The starting design is a nanobody for which the prediction finds no settled position on its target, a DUF7344 domain-containing protein from unclassified Halobacteriales. All structures and binding outcomes here are computed, not measured.

Target sequence: MVDSPGDSEPDEIANAVFRALSNTERRYVLYYLRARRAVDVDELATVVAGWLGARESDQGIVDPEDRKRVRIRLYHDHLPRLADEGFVRYDRERVEVELEPVPETLDTVLDLSLQHERDATVGYDPGPNAGR

Starting nanobody: EVQLVESGGGTVQPGGSLRLSCEVSGTVSRFFLMGWDRQAPGKQRELVATIFIKGVILYADSVKGRFAISRDKDKNTVYLEMNNLKPEDTAVYYCDVFAFPLDSSSAKHSWGQGTQVTVSS

Residues are numbered sequentially along each chain, not by an antibody scheme.

The first mutant has arginine in place of Ser29 and glutamine in place of Arg30 in CDR1, with phenylalanine in place of His109 in CDR3. Predicted binding is improved, and the nanobody now takes a defined position. Its Phe109 rests on target Ala35 and Arg36, Gln30 lies against target Arg118, and Arg29 finds no steady partner. A more hydrophobic ring at 109 and less positive charge at 30 could both help, but their effects cannot be separated. All three mutations are carried forward.

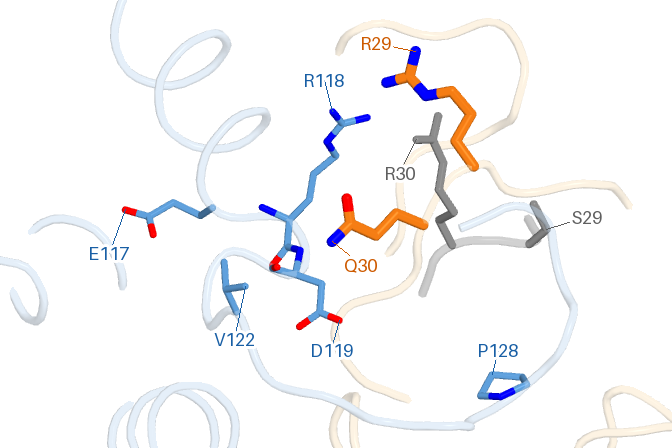
Arginine in place of Ser29 and glutamine in place of Arg30 near target Glu117, Arg118 and Asp119, with old side chains gray, new ones orange and target residues blue. The close-ups each come from a single predicted structure, whose polar contacts are dashed; only those that persist from model to model count as bonds in the text.

With threonine in place of Phe98 in CDR3, predicted affinity falls. The phenylalanine lay against target Ala35 and Trp51, and without it the nanobody has no reliable placement. A small polar side chain probably cannot cover this hydrophobic patch.

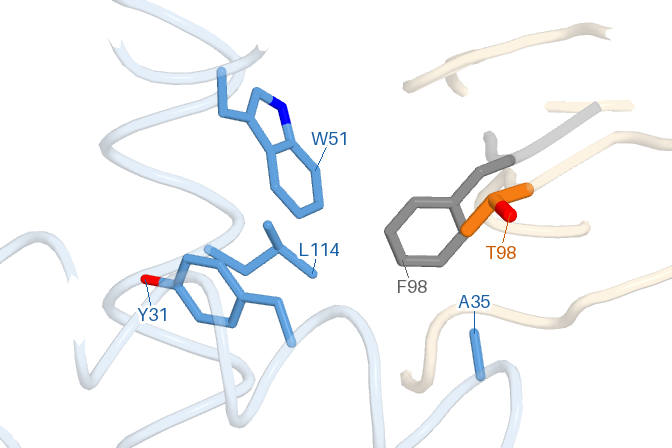
Threonine in place of Phe98, with target Tyr31, Ala35, Trp51 and Leu114.

Serine in place of Phe100, also in CDR3, comes out behind in the prediction. The ring covered target Leu114 and Gln115, whereas the mutant settles nowhere in particular. Serine presumably offers too little nonpolar surface to hold the loop against that helix.

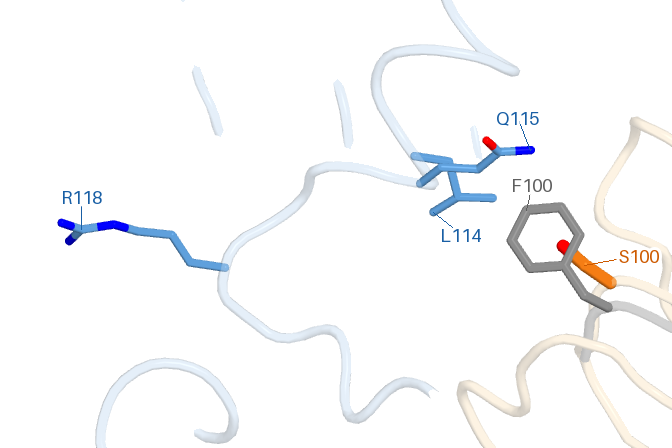
Serine in place of Phe100, with target Leu114, Gln115 and Arg118.

The next mutant combines methionine in place of Arg29 in CDR1 with tyrosine in place of both Ser105 and Phe109 in CDR3. The modelled interface deteriorates, and the docking becomes uncertain. Arg29 had no steady contact, but Ser105 made a backbone hydrogen bond with target Gln115, and Phe109 met target Ala35 and Arg36. Either tyrosine may fit poorly, though no single mutation can be blamed.

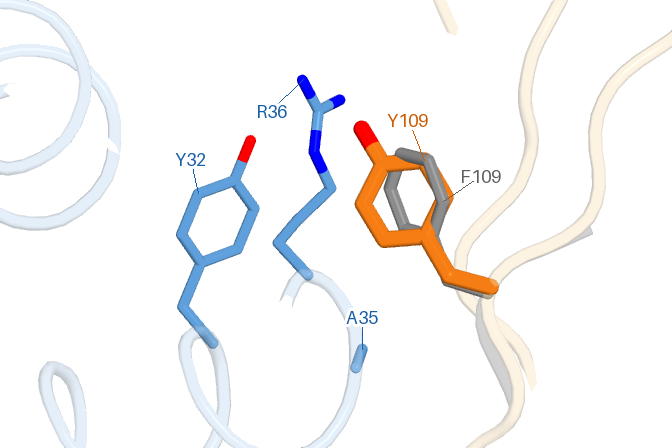
Tyrosine in place of Phe109, with target Tyr32, Ala35 and Arg36.

Leucine in place of Phe98 reduces predicted binding. As with threonine, the arrangement that put this residue on target Ala35 and Trp51 gives way to an uncertain one. Hydrophobicity alone therefore seems insufficient, and the site probably needs the reach and flat face of a ring.

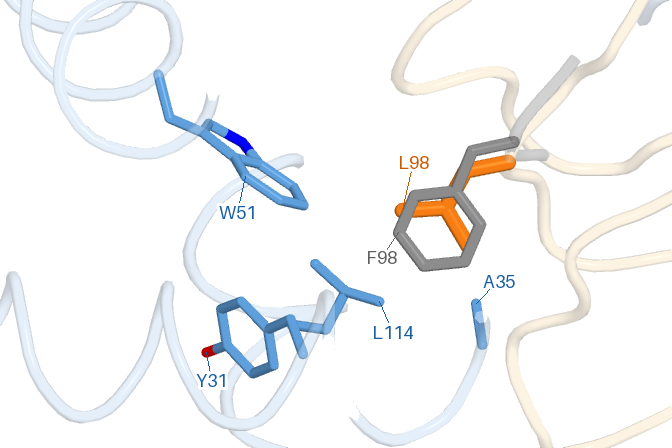
Leucine in place of Phe98, with target Tyr31, Ala35, Trp51 and Leu114.

Histidine in place of both Gln30 and Phe32, together with tryptophan in place of Phe109, comes out behind in the prediction. No dependable placement remains. The nanobody's Phe32 had bridged target Trp51, Leu114 and Arg118, a job a more polar ring may do badly. Tryptophan might also crowd target Ala35 and Arg36, and the effect of replacing Gln30 beside target Arg118 is unresolved.

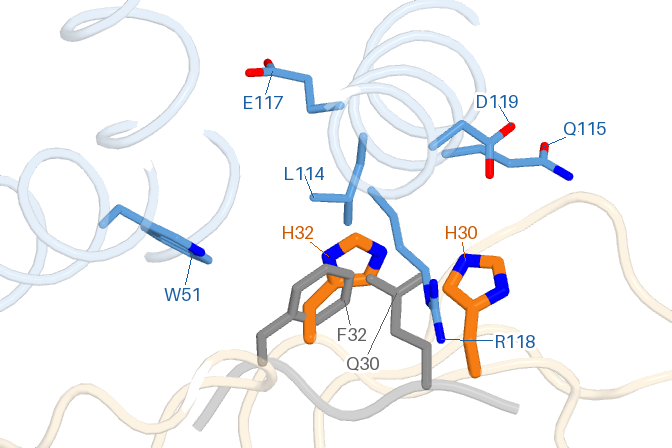
Histidine in place of Gln30 and Phe32, with target Trp51, Leu114 and Arg118.

With threonine in place of Ile57 in CDR2, predicted binding is essentially unchanged. Isoleucine paired its backbone with those of target Gly60 and Val62. Threonine keeps the first hydrogen bond, while a new backbone bond forms between nanobody Phe31 and target Val122. Main-chain pairing may explain why another branched side chain is tolerated. The mutation is not kept.

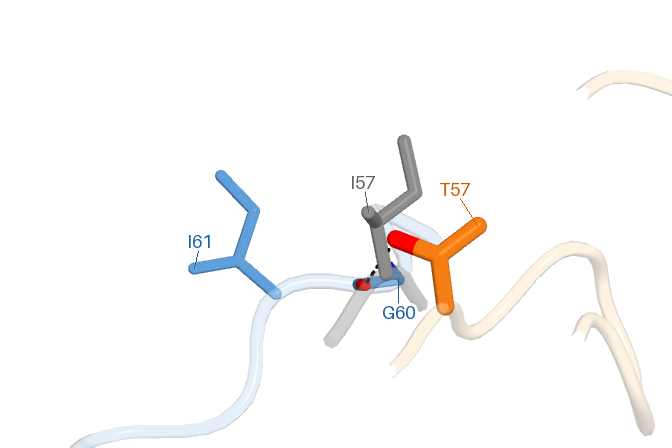
Threonine in place of Ile57, with target Gly60 and Ile61.

Phenylalanine in place of Leu58, the next CDR2 residue, makes predicted affinity rise sharply. Leucine touched only target Thr46, but the ring also reaches Val62 and Arg67, apparently filling the space between helix and loop. Elsewhere, nanobody Phe32 gains a backbone hydrogen bond with target Trp51, Leu33 meets target Val47, and Ile53 meets target Thr121. The closer fit seems to outweigh a lost salt bridge between nanobody Asp37 and target Arg36. This becomes the best design so far.

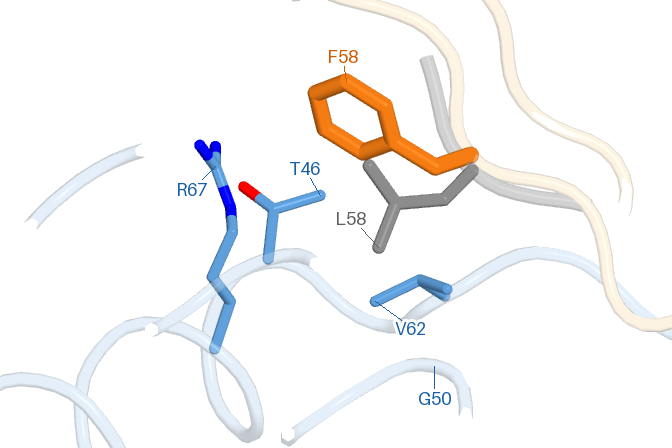
Phenylalanine in place of Leu58, with target Thr46, Gly50, Val62 and Arg67.

Lysine in place of Arg29 comes out level in the prediction. Either residue puts a positive charge near target Arg118, so the local chemistry hardly changes. Nanobody Phe58 loses its contact with target Arg67 at no evident cost. Arg29 stays.

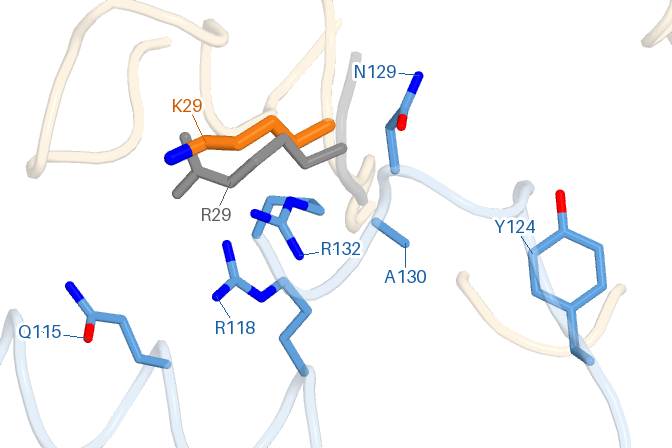
Lysine in place of Arg29, with target Gln115, Arg118 and Tyr124.

Asparagine in place of Tyr59 in CDR2 is combined with valine in place of Phe100 and lysine in place of Ser105, and predicted binding is reduced. Asparagine gives up the tyrosine's contact with target Ile61. Valine only grazes target Leu114, where the ring covered Leu114, Gln115 and Arg118. Lysine loses the backbone bond with target Gln115 and scarcely reaches Asp111. The nanobody shifts, and new contacts from its Gln30 and Lys54 apparently cannot offset these combined losses.

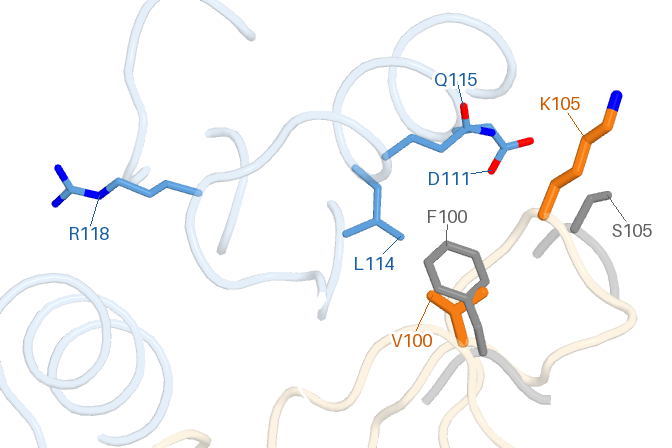
Valine in place of Phe100 and lysine in place of Ser105, with target Asp111, Leu114, Gln115 and Arg118.

With glutamine in place of Val56 in CDR2, the modelled interface deteriorates badly. Valine nestled against target Ala54 and Gln59. Glutamine merely brushes target Gly53 and the loop from Asp58 to Val62, and nanobody Ile53 loses target Thr121. This spot appears to suit a compact nonpolar group much better than a long polar one.

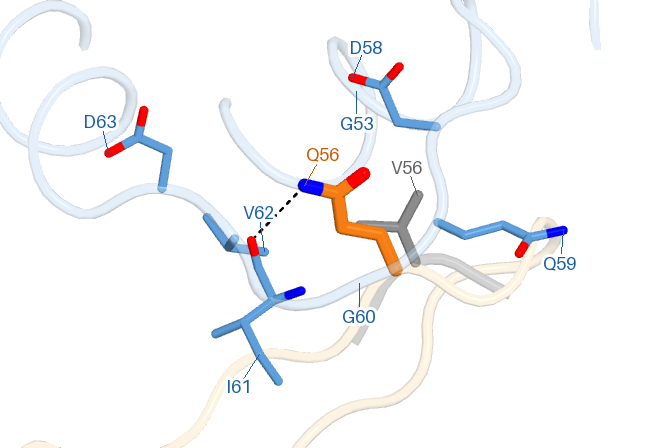
Glutamine in place of Val56, with target Gly53 and Asp58 through Asp63.

Lysine in place of Ile57 lowers predicted affinity. Both backbone bonds to target Gly60 and Val62 survive, but packing against target Ile61 goes. So do the contacts of nanobody Leu47 with target Glu43 and of nanobody Ser105 with target Gln115. Since threonine was tolerated earlier, the position may prefer a short, beta-branched side chain to a long charged one.

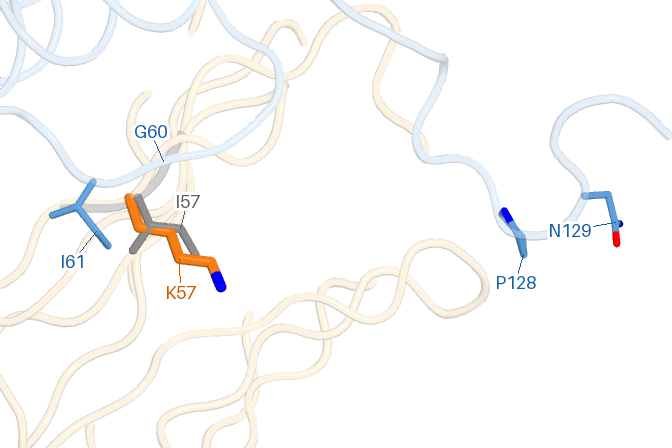
Lysine in place of Ile57, with target Gly60 and Ile61.

Another mutant carries leucine in place of both Phe52 in CDR2 and Phe100 in CDR3, plus glutamate in place of Ala107. It comes out far behind in the prediction, with no stable placement. Phe52 had covered target Val47, Gly50 and Trp51, and Phe100 had covered target Leu114, Gln115 and Arg118. Removing two rings is a plausible cause, though a new charge where alanine skimmed target Leu114 may contribute.

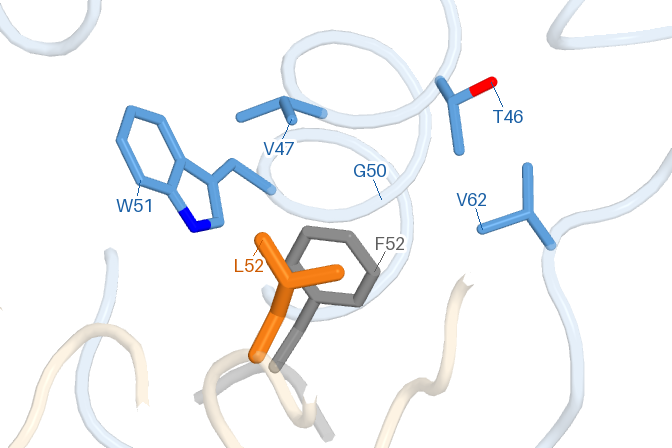
Leucine in place of Phe52, with target Thr46, Val47, Gly50 and Trp51.

Serine in place of Gln30 leaves predicted binding about the same. Packing against target Arg118 is exchanged for a hydrogen bond to it, and nanobody Lys54 picks up target Asp58. The trade looks even, and Gln30 is retained.

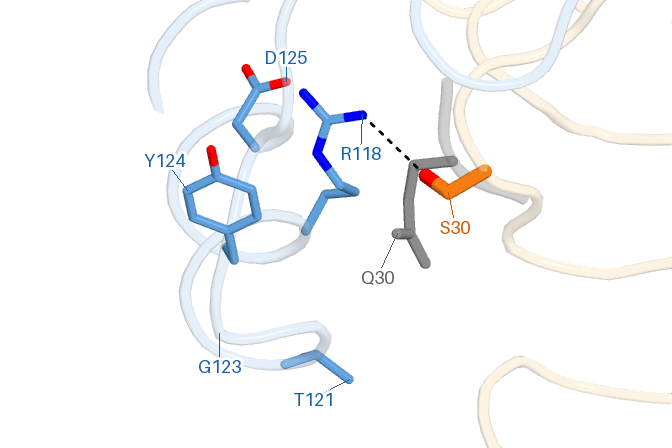
Serine in place of Gln30, with target Arg118, Thr121 and Gly123.

With proline in place of Ile53 in CDR2, the modelled interface improves. Isoleucine touched target Thr121, whereas proline contacts Ala54, Ala120 and Val122, linking a target helix to the loop near the chain's end. Nanobody Phe32 takes over target Thr121, and Val56 gains target Gly50 and Gly53. The compact, rigid proline may let CDR2 sit closer. It joins the best design so far.

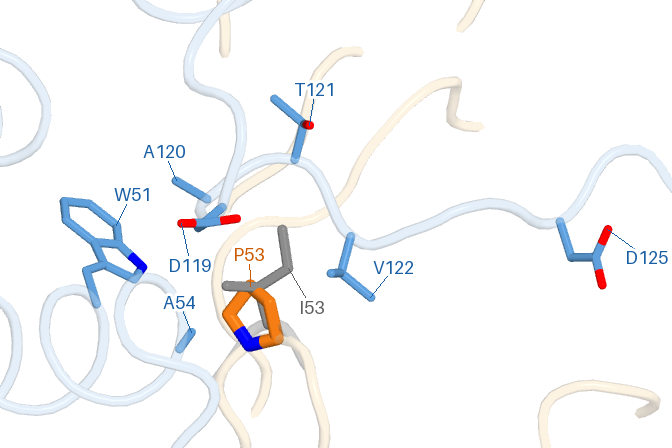
Proline in place of Ile53, with target Ala54, Ala120, Thr121 and Val122.

Serine in place of Gln30, tyrosine in place of Phe31 and valine in place of Phe98 together make predicted affinity fall. Nanobody Phe31 had lain on target Val122 and Gly123, pairing backbones with Val122; its replacement meets target Asp125 instead. Serine makes only glancing contacts. Of target Tyr31, Tyr32, Ala35 and Trp51, valine keeps just Tyr32. The nanobody shifts, and its Arg45 loses a salt bridge with target Glu43. The earlier single mutations make valine a likely contributor, but the tyrosine's share is unknown.

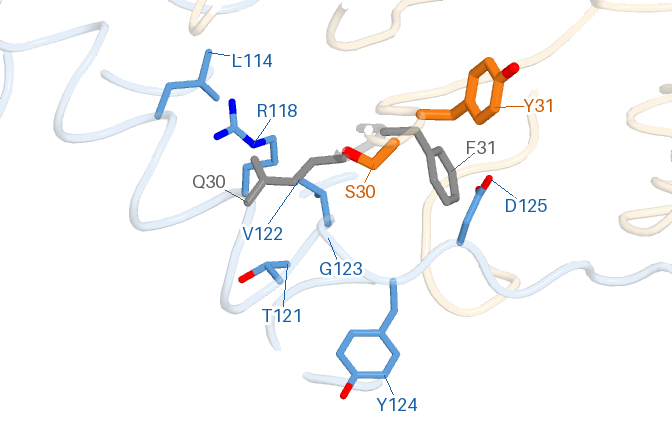
Serine in place of Gln30 and tyrosine in place of Phe31, with target Arg118 and Thr121 through Asp125.

Aspartate in place of Gly55 in CDR2 makes no appreciable difference to predicted binding. Both residues only skim target Gly60, which suggests there is room for a side chain here. Nanobody Val56 loses target Gly50 and Gly53, and the contacts do not explain why that costs so little. Gly55 stays.

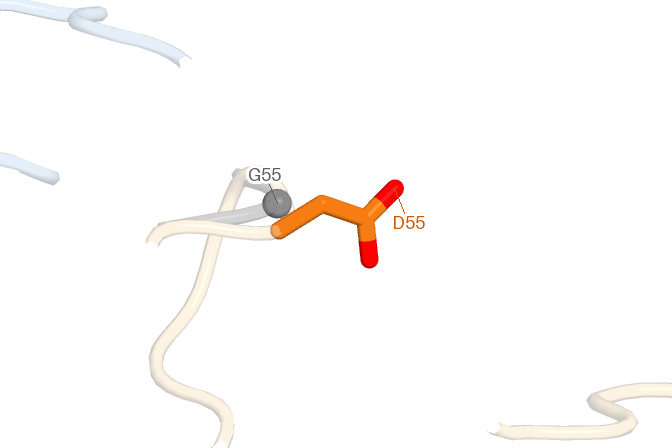
Aspartate in place of Gly55, with no target residue close enough to be drawn.

The best design overall is the one that introduced Pro53, which also carries Arg29, Gln30, Phe58 and Phe109. It comes out far ahead of the start in the prediction, with a confidently modelled interface.

Final nanobody: EVQLVESGGGTVQPGGSLRLSCEVSGTVRQFFLMGWDRQAPGKQRELVATIFPKGVIFYADSVKGRFAISRDKDKNTVYLEMNNLKPEDTAVYYCDVFAFPLDSSSAKFSWGQGTQVTVSS

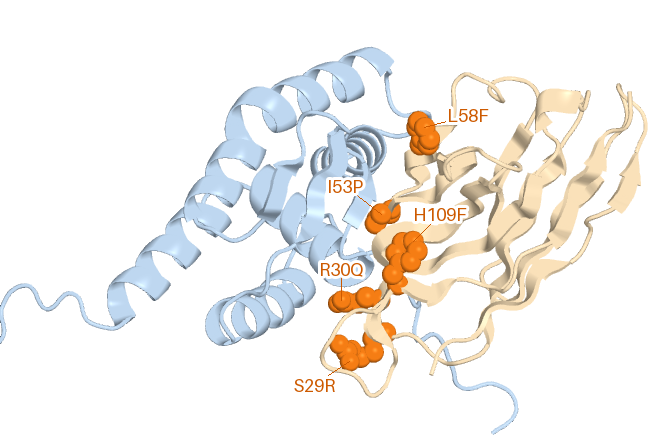
The whole final complex, with the target pale blue, the nanobody pale orange and the side chains that differ from the start as orange spheres.

The predictions favor a binder that covers the target's helices with aromatic rings. Nanobody Phe32, Phe52 and Phe98 surround target Trp51, while Phe100 covers target Leu114 and Gln115, Phe109 lies on target Tyr32, Ala35 and Arg36, and Phe58 spans target Thr46 and Val62. Single mutations support phenylalanine at 58, 98 and 100; the evidence at 32, 52 and 109 comes only from contacts and combined mutations.

Around these rings, the predictions favor compact nonpolar residues in CDR2, namely proline at 53 and valine at 56, and a beta-branched residue at 57. Backbone pairing holds the target's loops, with nanobody Ile57 bonded to target Gly60 and Val62 and nanobody Phe31 to target Val122, and framework Arg45 adds a salt bridge to target Glu43. Nanobody positions 29, 30 and 55 tolerate lysine, serine and aspartate respectively, without predicted gain. The changes to avoid, by these predictions, are a smaller side chain at 98 or 100, even a hydrophobic one at 98, a long charged residue at 57 and especially a long polar one at 56.